# Mutations in a nanobody directed at FliS

A leucine on the helical surface of the target, flagellar protein FliS from Acidithiobacillus thiooxidans, lay beneath much of the CDR2 region of the starting binder, a 112-residue nanobody. All structures and all changes in binding described here were computed, and none was checked by measurement.

Target sequence: MHHTLKQSARDQSLDSIQETDFSLMQLGLEGVVAYLTRIQNALEHRDYVAKRVAVERAEQLVQHLLLHLGAETQKAVILRLDRLYRYLLLKLARCNMFNDMEALYGCEPIIADLRLEWAIVQGERRDEDVRFSRLIDFDDMLTG

Starting nanobody sequence: EVQLVESGGGLVQAGGSLRLSCVASGIIDPNGFMAWYRQPPGNERDWVATIFGDKTAYADSVKGRFTVSRDNAKNTLYLQMNSLEPEDTATYYCWDLENDIWGQGTLVTVSS

The predicted pose of the binder on its target:
Amino acid sequence: MHHTLKQSARDQSLDSIQETDFSLMQLGLEGVVAYLTRIQNALEHRDYVAKRVAVERAEQLVQHLLLHLGAETQKAVILRLDRLYRYLLLKLARCNMFNDMEALYGCEPIIADLRLEWAIVQGERRDEDVRFSRLIDFDDMLTG
Amino acid sequence: EVQLVESGGGLVQAGGSLRLSCVASGIIDPNGFMAWYRQPPGNERDWVATIFGDKTAYADSVKGRFTVSRDNAKNTLYLQMNSLEPEDTATYYCWDLENDIWGQGTLVTVSS
């Protein structure tokens, strides 16, 4: 099912493809945090059915984000992002198998690292856009 | 069992507008993660737009032209498509994360 997203990113090696990944990733991480809150509430209330459902939804979302990680798999930041998403999946599996609150709390620093890494990727793209625009603007100013 | 049915596709000239609907026949989370995807002829399925709660995200190729919205009273997800171009030609699919289900799709053809 998700082959289409990976292929589209590779076929469209333009800045718009990178912006597409940012928008989805930002909303996706907000969704993961919302499901982590549900897991915490379920565990605190010993509602293991609600815990299982919330863990499964979080896992589905993280796998979805992992598939969208894109065509730049050899870039170091993309490899770090891939590793961080996979660490989230390991923590979620421990929550599910052992009702492990420590594993759940361990998700918070991973989410923080994911946000930082995506901010770095976004900053690099913006720097490229600003540099290109500055060069065009300088040429126009010099001729005007 | 939950089923999704898309409608509203058709033939439209470049610059035109269409509104797609995705009606769910069953219980879905009214704040859940739902998305629109599209598959251009002969190509893979591409992400278009996502809604989660009251928040939305869009592929860069449609940002500013397409709007995803949800009417929970009607159990329906919408995609408003404006300023359509020939590259928007595709079969559009609705996806629901929680049930991991897709609709059968609705064809949109944009002619120049």

Residues were numbered sequentially along each chain, without an antibody numbering scheme. The central leucine was target Leu27, contacted by binder Thr50, Phe52, Lys55 and Ala57. Binder Phe33 in CDR1 and Leu97 in CDR3 met target Leu61, while binder Tyr37 and Trp95 rested against target His64. Salt bridges joined binder Asp29, Lys55 and Glu98 to target Arg38, Glu30 and Arg57, respectively. Each mutant was built from, and compared with, the best design up to that point, termed the working design.

## p.Thr50Ile/p.Ala57Tyr/p.Ala59Thr

This triple CDR2 mutant was predicted to bind far less avidly than the starting design and was discarded. Binder Thr50 had lain against target Leu27, and Ala57 against Ser23 and Leu27, whereas Ala59 had made no stable contact. The mutant could not be placed reliably on the target. Larger side chains may have crowded Leu27, particularly a tyrosine ring replacing a methyl group, but the mutations were not tested separately.

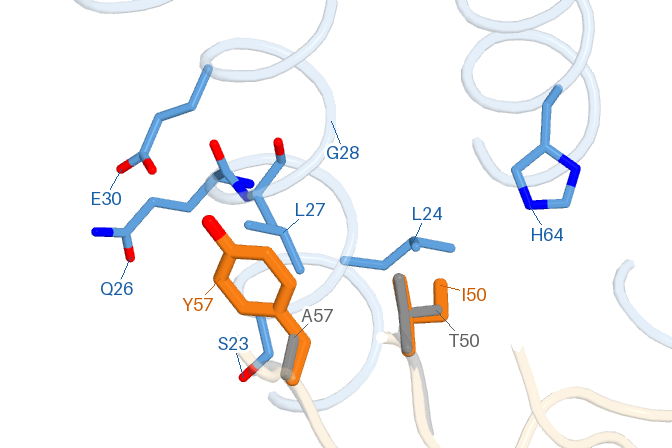
The p.Ala57Tyr and p.Thr50Ile side chains are overlaid on the earlier design's pose near target Ser23, Leu24 and Leu27, with old side chains in gray, new ones in orange and target residues in blue. In every panel, a dashed line is a polar contact in that particular model; the text goes by what most predictions agree on, which may be fewer bonds.

## p.Leu97Met

Under p.Leu97Met, predicted binding was better, and the mutant became the working design. In CDR3, methionine contacted target Tyr35, Gln60 and Leu61, just as leucine had. The contacts therefore did not account for the gain, although a flexible, unbranched side chain may have settled more easily among these neighbours.

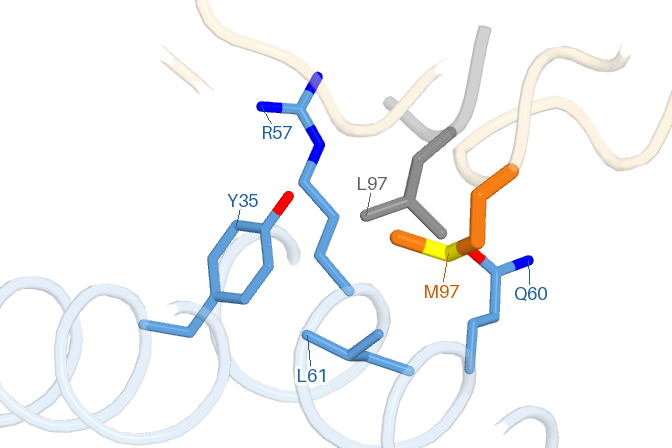
The p.Leu97Met mutation is shown with target Tyr35, Arg57, Gln60 and Leu61.

## p.Glu98Ser

The computed effect of p.Glu98Ser on binding was positive, and this mutation was also carried forward. Glu98 in CDR3 had formed a salt bridge with target Arg57 and a hydrogen bond with Tyr35, whereas serine only grazed Arg57 and Gln60. The improvement thus came despite fewer direct interactions. An exposed salt bridge can repay little of the cost of immobilising and partly desolvating a long, charged side chain, which might have applied here.

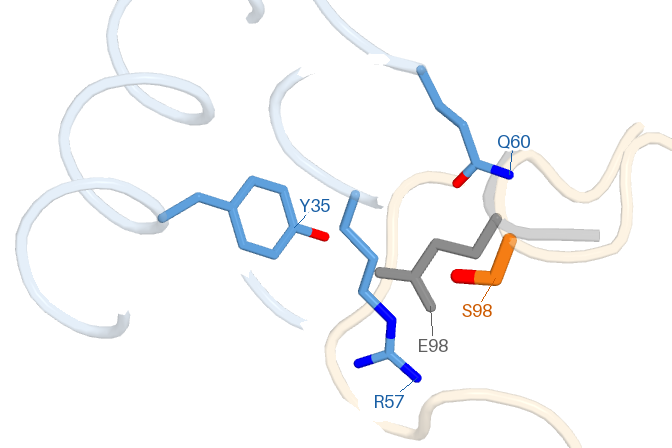
The p.Glu98Ser mutation is shown beside target Tyr35, Arg57 and Gln60.

## p.Ala57Ile/p.Met97Tyr/p.Ser98Ile

With these mutations in place, affinity was expected to fall sharply, so the working design was retained. Binder Ala57 had contacted target Ser23 and Leu27, Met97 had come to lie against Arg57, Gln60 and Leu61, and Ser98 had sat at the margin. No dependable binding mode emerged for the mutant. Every replacement added bulk, so crowding at CDR2, CDR3 or both was plausible.

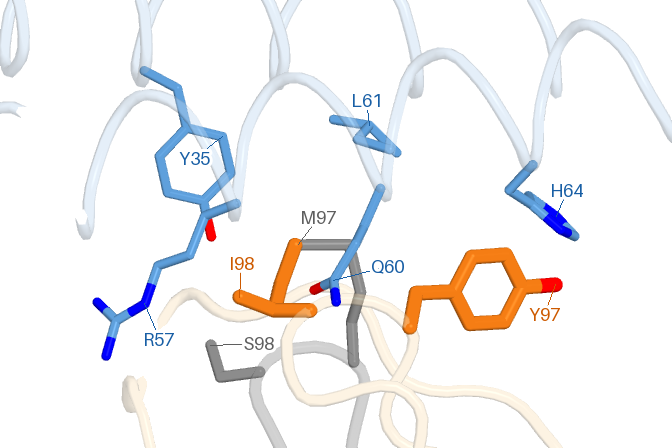
The p.Met97Tyr and p.Ser98Ile mutations are shown among target Tyr35, Arg57, Gln60, Leu61 and His64.

## p.Lys55His

The p.Lys55His mutant was predicted to bind less avidly than the working design and was not kept. Lys55 in CDR2 had both rested on target Leu27 and paired with Glu30. Histidine lost the salt bridge and scarcely reached Leu27. Being shorter and largely uncharged at neutral pH, it probably replaced neither the hydrocarbon stem nor the charged tip of lysine.

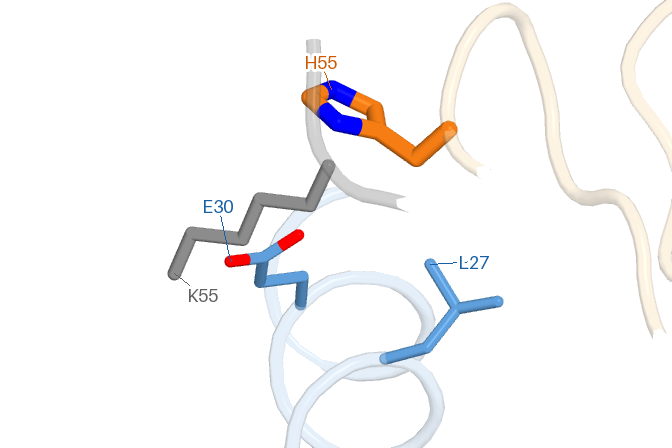
The p.Lys55His mutation is shown next to target Leu27 and Glu30.

## p.Asp29Gly/p.Thr50Leu/p.Ser98Glu

Under this combination, modelled binding was much worse, and the mutant was set aside. In the working design, Asp29 in CDR1 paired with target Arg57 instead of its original partner, Arg38. Binder Thr50 lay on target Leu27, and Ser98 made only slight contact. The position of the mutant was too uncertain for new contacts to be assigned. Removing a salt bridge, enlarging residue 50 and reversing the favorable serine mutation could each have contributed.

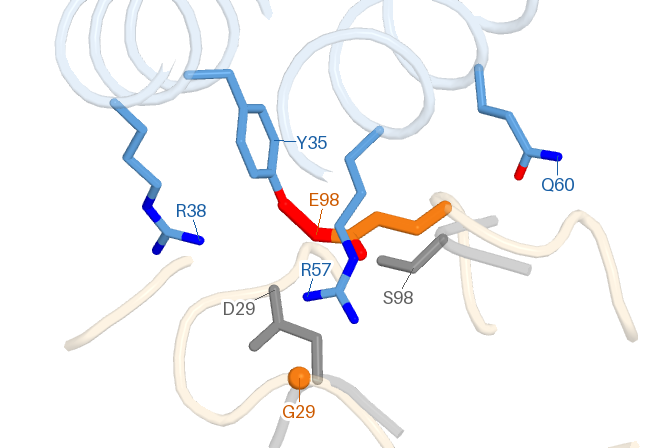
The p.Ser98Glu and p.Asp29Gly mutations are shown with target Tyr35, Arg38, Arg57 and Gln60.

## p.Thr50Asp

The predicted effect of p.Thr50Asp was strongly negative, and threonine was retained. Its contact with target Leu27 had no assignable counterpart in the mutant, for which no reliable complex was obtained. Aspartate is similar in size to threonine, so the likely problem was a charge pressed against a nonpolar surface. Isoleucine and leucine had also appeared here in unfavorable mutants, though only alongside other mutations.

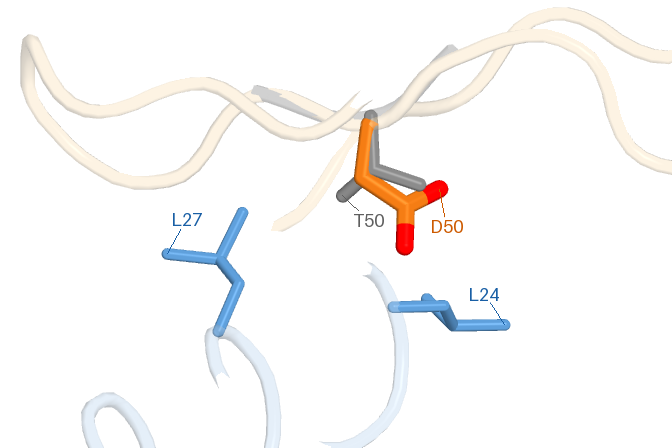
The p.Thr50Asp mutant is overlaid on the earlier design's pose beside target Leu24 and Leu27.

## p.Met97Phe

When the binder carried p.Met97Phe, its computed affinity fell steeply, and the mutation was dropped. Phenylalanine kept the contacts with target Gln60 and Leu61 but lost that with Arg57. Elsewhere, binder Phe33 gained a contact with target Gly31, while framework Tyr37 lost its hydrogen bonds to target His64 and His68 and its packing against the latter. A rigid ring may have fitted poorly at position 97 and disturbed the surrounding interface, consistent with the earlier mutant containing tyrosine there.

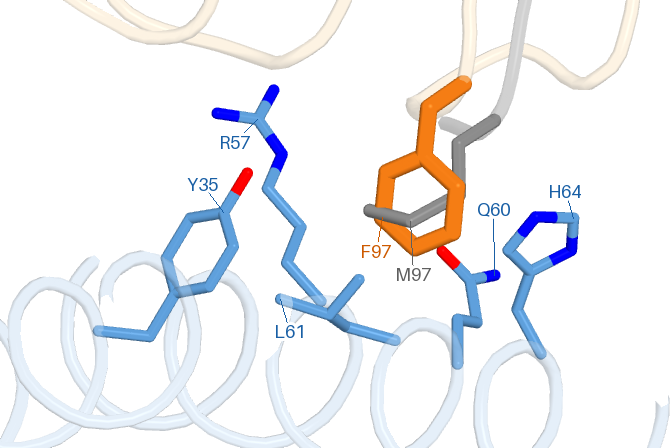
The p.Met97Phe mutation is shown among target Tyr35, Arg57, Gln60, Leu61 and His64.

## p.Phe52Leu/p.Gly53Phe/p.Met97Leu

This mutant was predicted to bind more avidly than the working design and replaced it. Phe52 in CDR2 had covered target Leu27, Gly31, Ala34 and Tyr35, while Gly53 had made no lasting contact. In a shifted pose, Leu52 contacted Leu27, Gly31 and Leu61, and the new Phe53 spread over Gly31, Ala34, Tyr35 and Arg38. The restored Leu97 met target Gln60, Leu61 and His64.

The aromatic ring had in effect moved along by one position. Glycine and alanine leave a shallow surface on a helix, which a flat ring can cover well, and this may have explained the gain, although no mutation was isolated. Binder Tyr37 again lost its bonds to target His64 and His68, suggesting that they were dispensable.

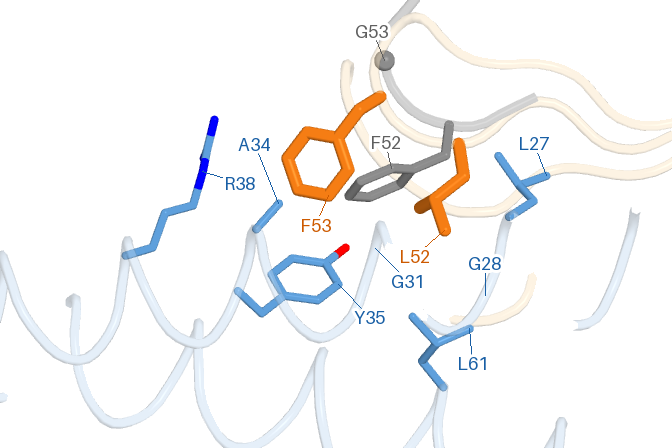
The p.Phe52Leu and p.Gly53Phe mutations are shown against target Leu27, Gly31, Ala34, Tyr35, Arg38 and Leu61.

## p.Leu97Ile

Under p.Leu97Ile, predicted binding was far worse, and leucine was kept. Leu97 had fitted against target Gln60, Leu61 and His64, but the isoleucine mutant could not be positioned with confidence. Because the two residues are isomers, shape was the probable cause. Isoleucine branches next to the backbone, unlike leucine and methionine, and may have clashed or altered the CDR3 conformation.

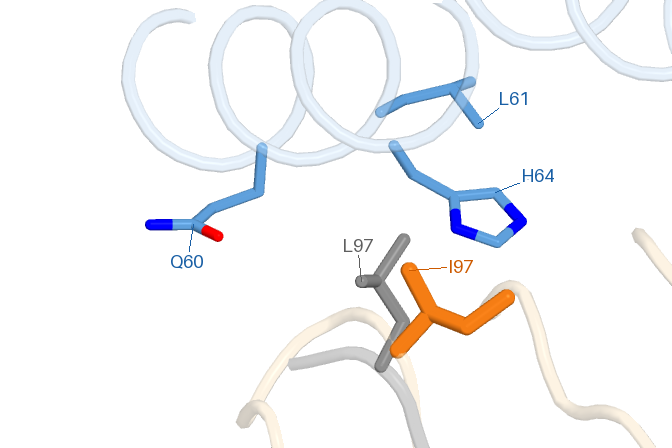
The p.Leu97Ile mutation is shown with target Gln60, Leu61 and His64.

## p.Asn31Asp

The computed effect of p.Asn31Asp was essentially neutral, and it was not adopted. Asn31 in CDR1 had only brushed target Tyr35 and Arg38. Aspartate lay against Arg38 and formed a salt bridge with it, and binder Asp29 gained a hydrogen bond to Tyr35. These additions brought no clear benefit, perhaps because water competed for the same groups at the interface edge.

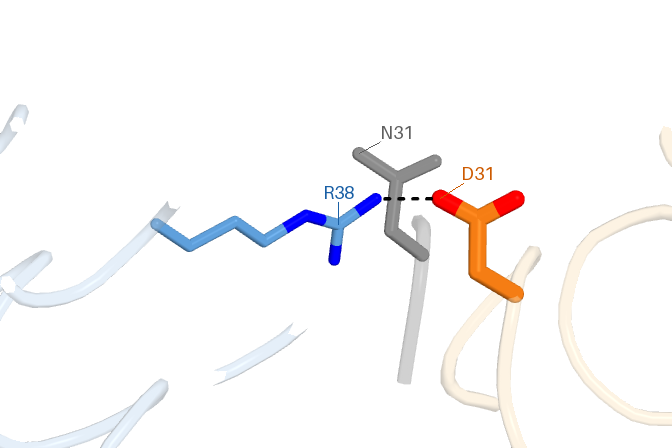
The p.Asn31Asp mutation is shown beside target Arg38.

## p.Asp29Ile/p.Tyr58His/p.Trp95Ser

With this set of mutations, affinity was expected to drop substantially, and the working design stood. Binder Asp29 had paired with target Arg57, Tyr58 in CDR2 had made a backbone hydrogen bond with Ser23, and Trp95 in CDR3 had rested on His64. Ile29 and Ser95 made no stable contacts, and His58 only skimmed target Thr20. The pose shifted, separating binder Leu52, Phe53 and Ala57 from target Leu61, Gly31 and Leu27, respectively. Losing several peripheral supports together may have unseated the central packing.

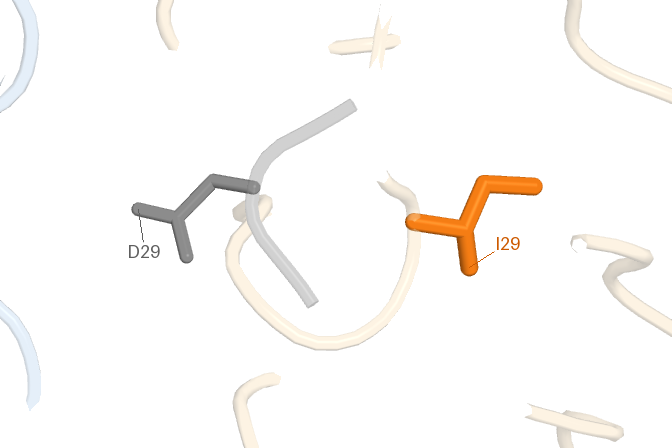
The p.Asp29Ile mutation is shown with the old binder overlaid on the new pose, with no target residue close enough to be drawn.

## p.Leu97Arg

The p.Leu97Arg mutant was predicted to bind much less avidly than the working design and was discarded. Arginine still touched target Gln60 and His64 but lost Leu61, and the pose moved. Binder Tyr58 lost its backbone bond with target Ser23 and Ser98 its contacts with Arg57, although Asp29 gained a hydrogen bond to Tyr35. A long, charged side chain was probably ill suited to covering the nonpolar Leu61.

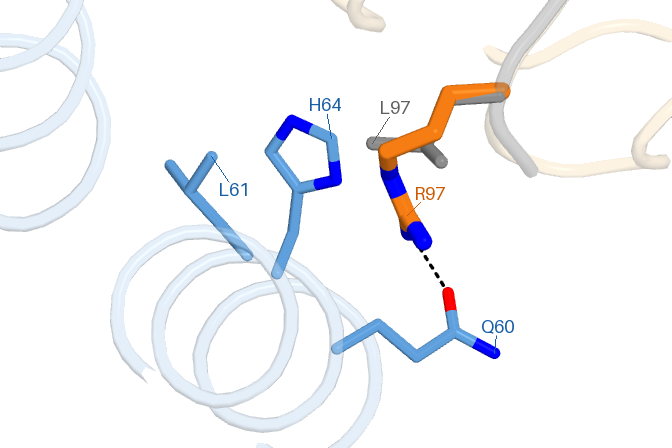
The p.Leu97Arg mutation is shown near target Gln60, Leu61 and His64, with the old binder overlaid on the new pose.

## p.Ile28Thr/p.Phe53Leu/p.Ala57Gly

Under these mutations, modelled binding was far worse, and none was kept. Residue 28 in CDR1 made no stable contact before or after. Leu53 retained none of the ring's contacts with target Gly31, Ala34, Tyr35 and Arg38, while Gly57 lost Ser23 and hardly touched Leu27. As the pose shifted, binder Phe33 left target Leu24 and His64, and Leu52 left Leu61. New contacts from binder Asp29, Tyr37 and Trp47 evidently did not compensate. The result fitted a role for the Phe53 ring but did not separate it from that of the Ala57 methyl group.

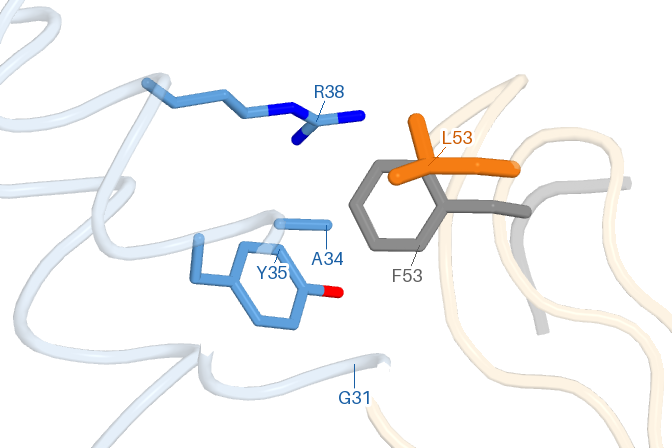
The p.Phe53Leu mutation is shown with target Gly31, Ala34, Tyr35 and Arg38.

## p.Phe33Met

The predicted effect of p.Phe33Met was about neutral, and phenylalanine remained. In CDR1, methionine preserved the contacts with target Leu61 and His64 but not Leu24, suggesting that a sizeable nonpolar side chain sufficed. Binder Asp29 gained a hydrogen bond to target Tyr35, while the Tyr58 bond to Ser23 and the Ser98 bond to Arg57 disappeared. Their loss alone was therefore unlikely to have explained the p.Leu97Arg result.

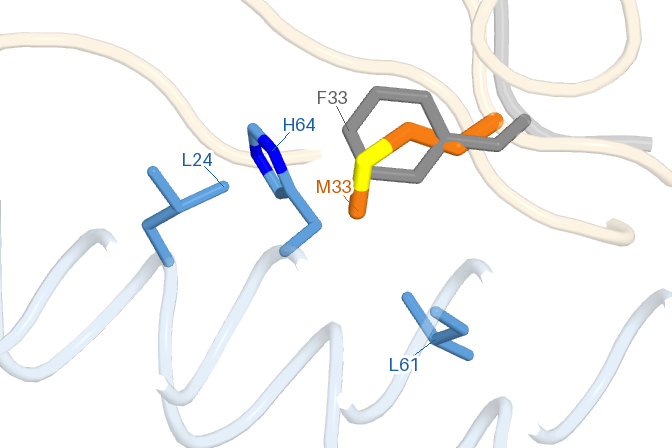
The p.Phe33Met mutation is shown beside target Leu24, Leu61 and His64.

## The final design and the preferences of the site

The best design overall differed from the start by p.Phe52Leu/p.Gly53Phe/p.Glu98Ser, position 97 having returned to leucine. It was predicted to bind far better than the starting nanobody, with a confidently modelled interface.

Final nanobody sequence: EVQLVESGGGLVQAGGSLRLSCVASGIIDPNGFMAWYRQPPGNERDWVATILFDKTAYADSVKGRFTVSRDNAKNTLYLQMNSLEPEDTATYYCWDLSNDIWGQGTLVTVSS

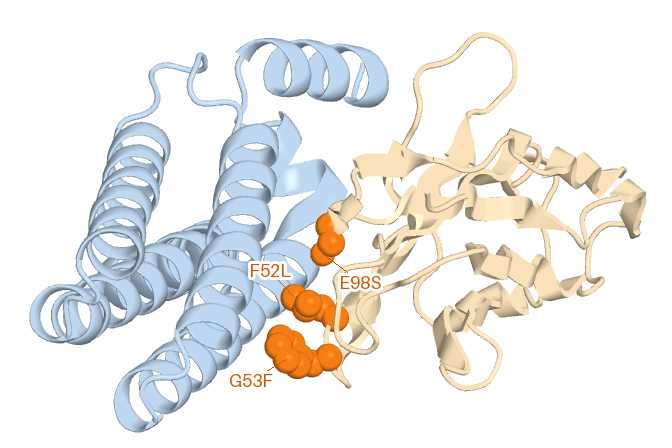
The final complex is shown with the target in pale blue, the binder in pale orange and the side chains that differ from the start as orange spheres.

The predictions favored closely fitted nonpolar cover over target Leu24, Leu27, Gly31 and Leu61. In CDR2, this meant small, uncharged residues at binder positions 50 and 57, leucine at 52 together with an aromatic ring at 53, and lysine at 55 reaching over Leu27. Position 97 suited leucine or methionine, and position 33 accepted phenylalanine or methionine. Binder Trp47 against target Thr20 and Leu24, Trp95 against His64 and Asp29 paired with Arg57 completed the interface, though none was tested alone.

At the polar edge, the predictions preferred serine to glutamate at position 98 and did not reward an extra salt bridge from position 31. They argued most clearly against aspartate at position 50 and against an aromatic, β-branched or positively charged side chain at position 97.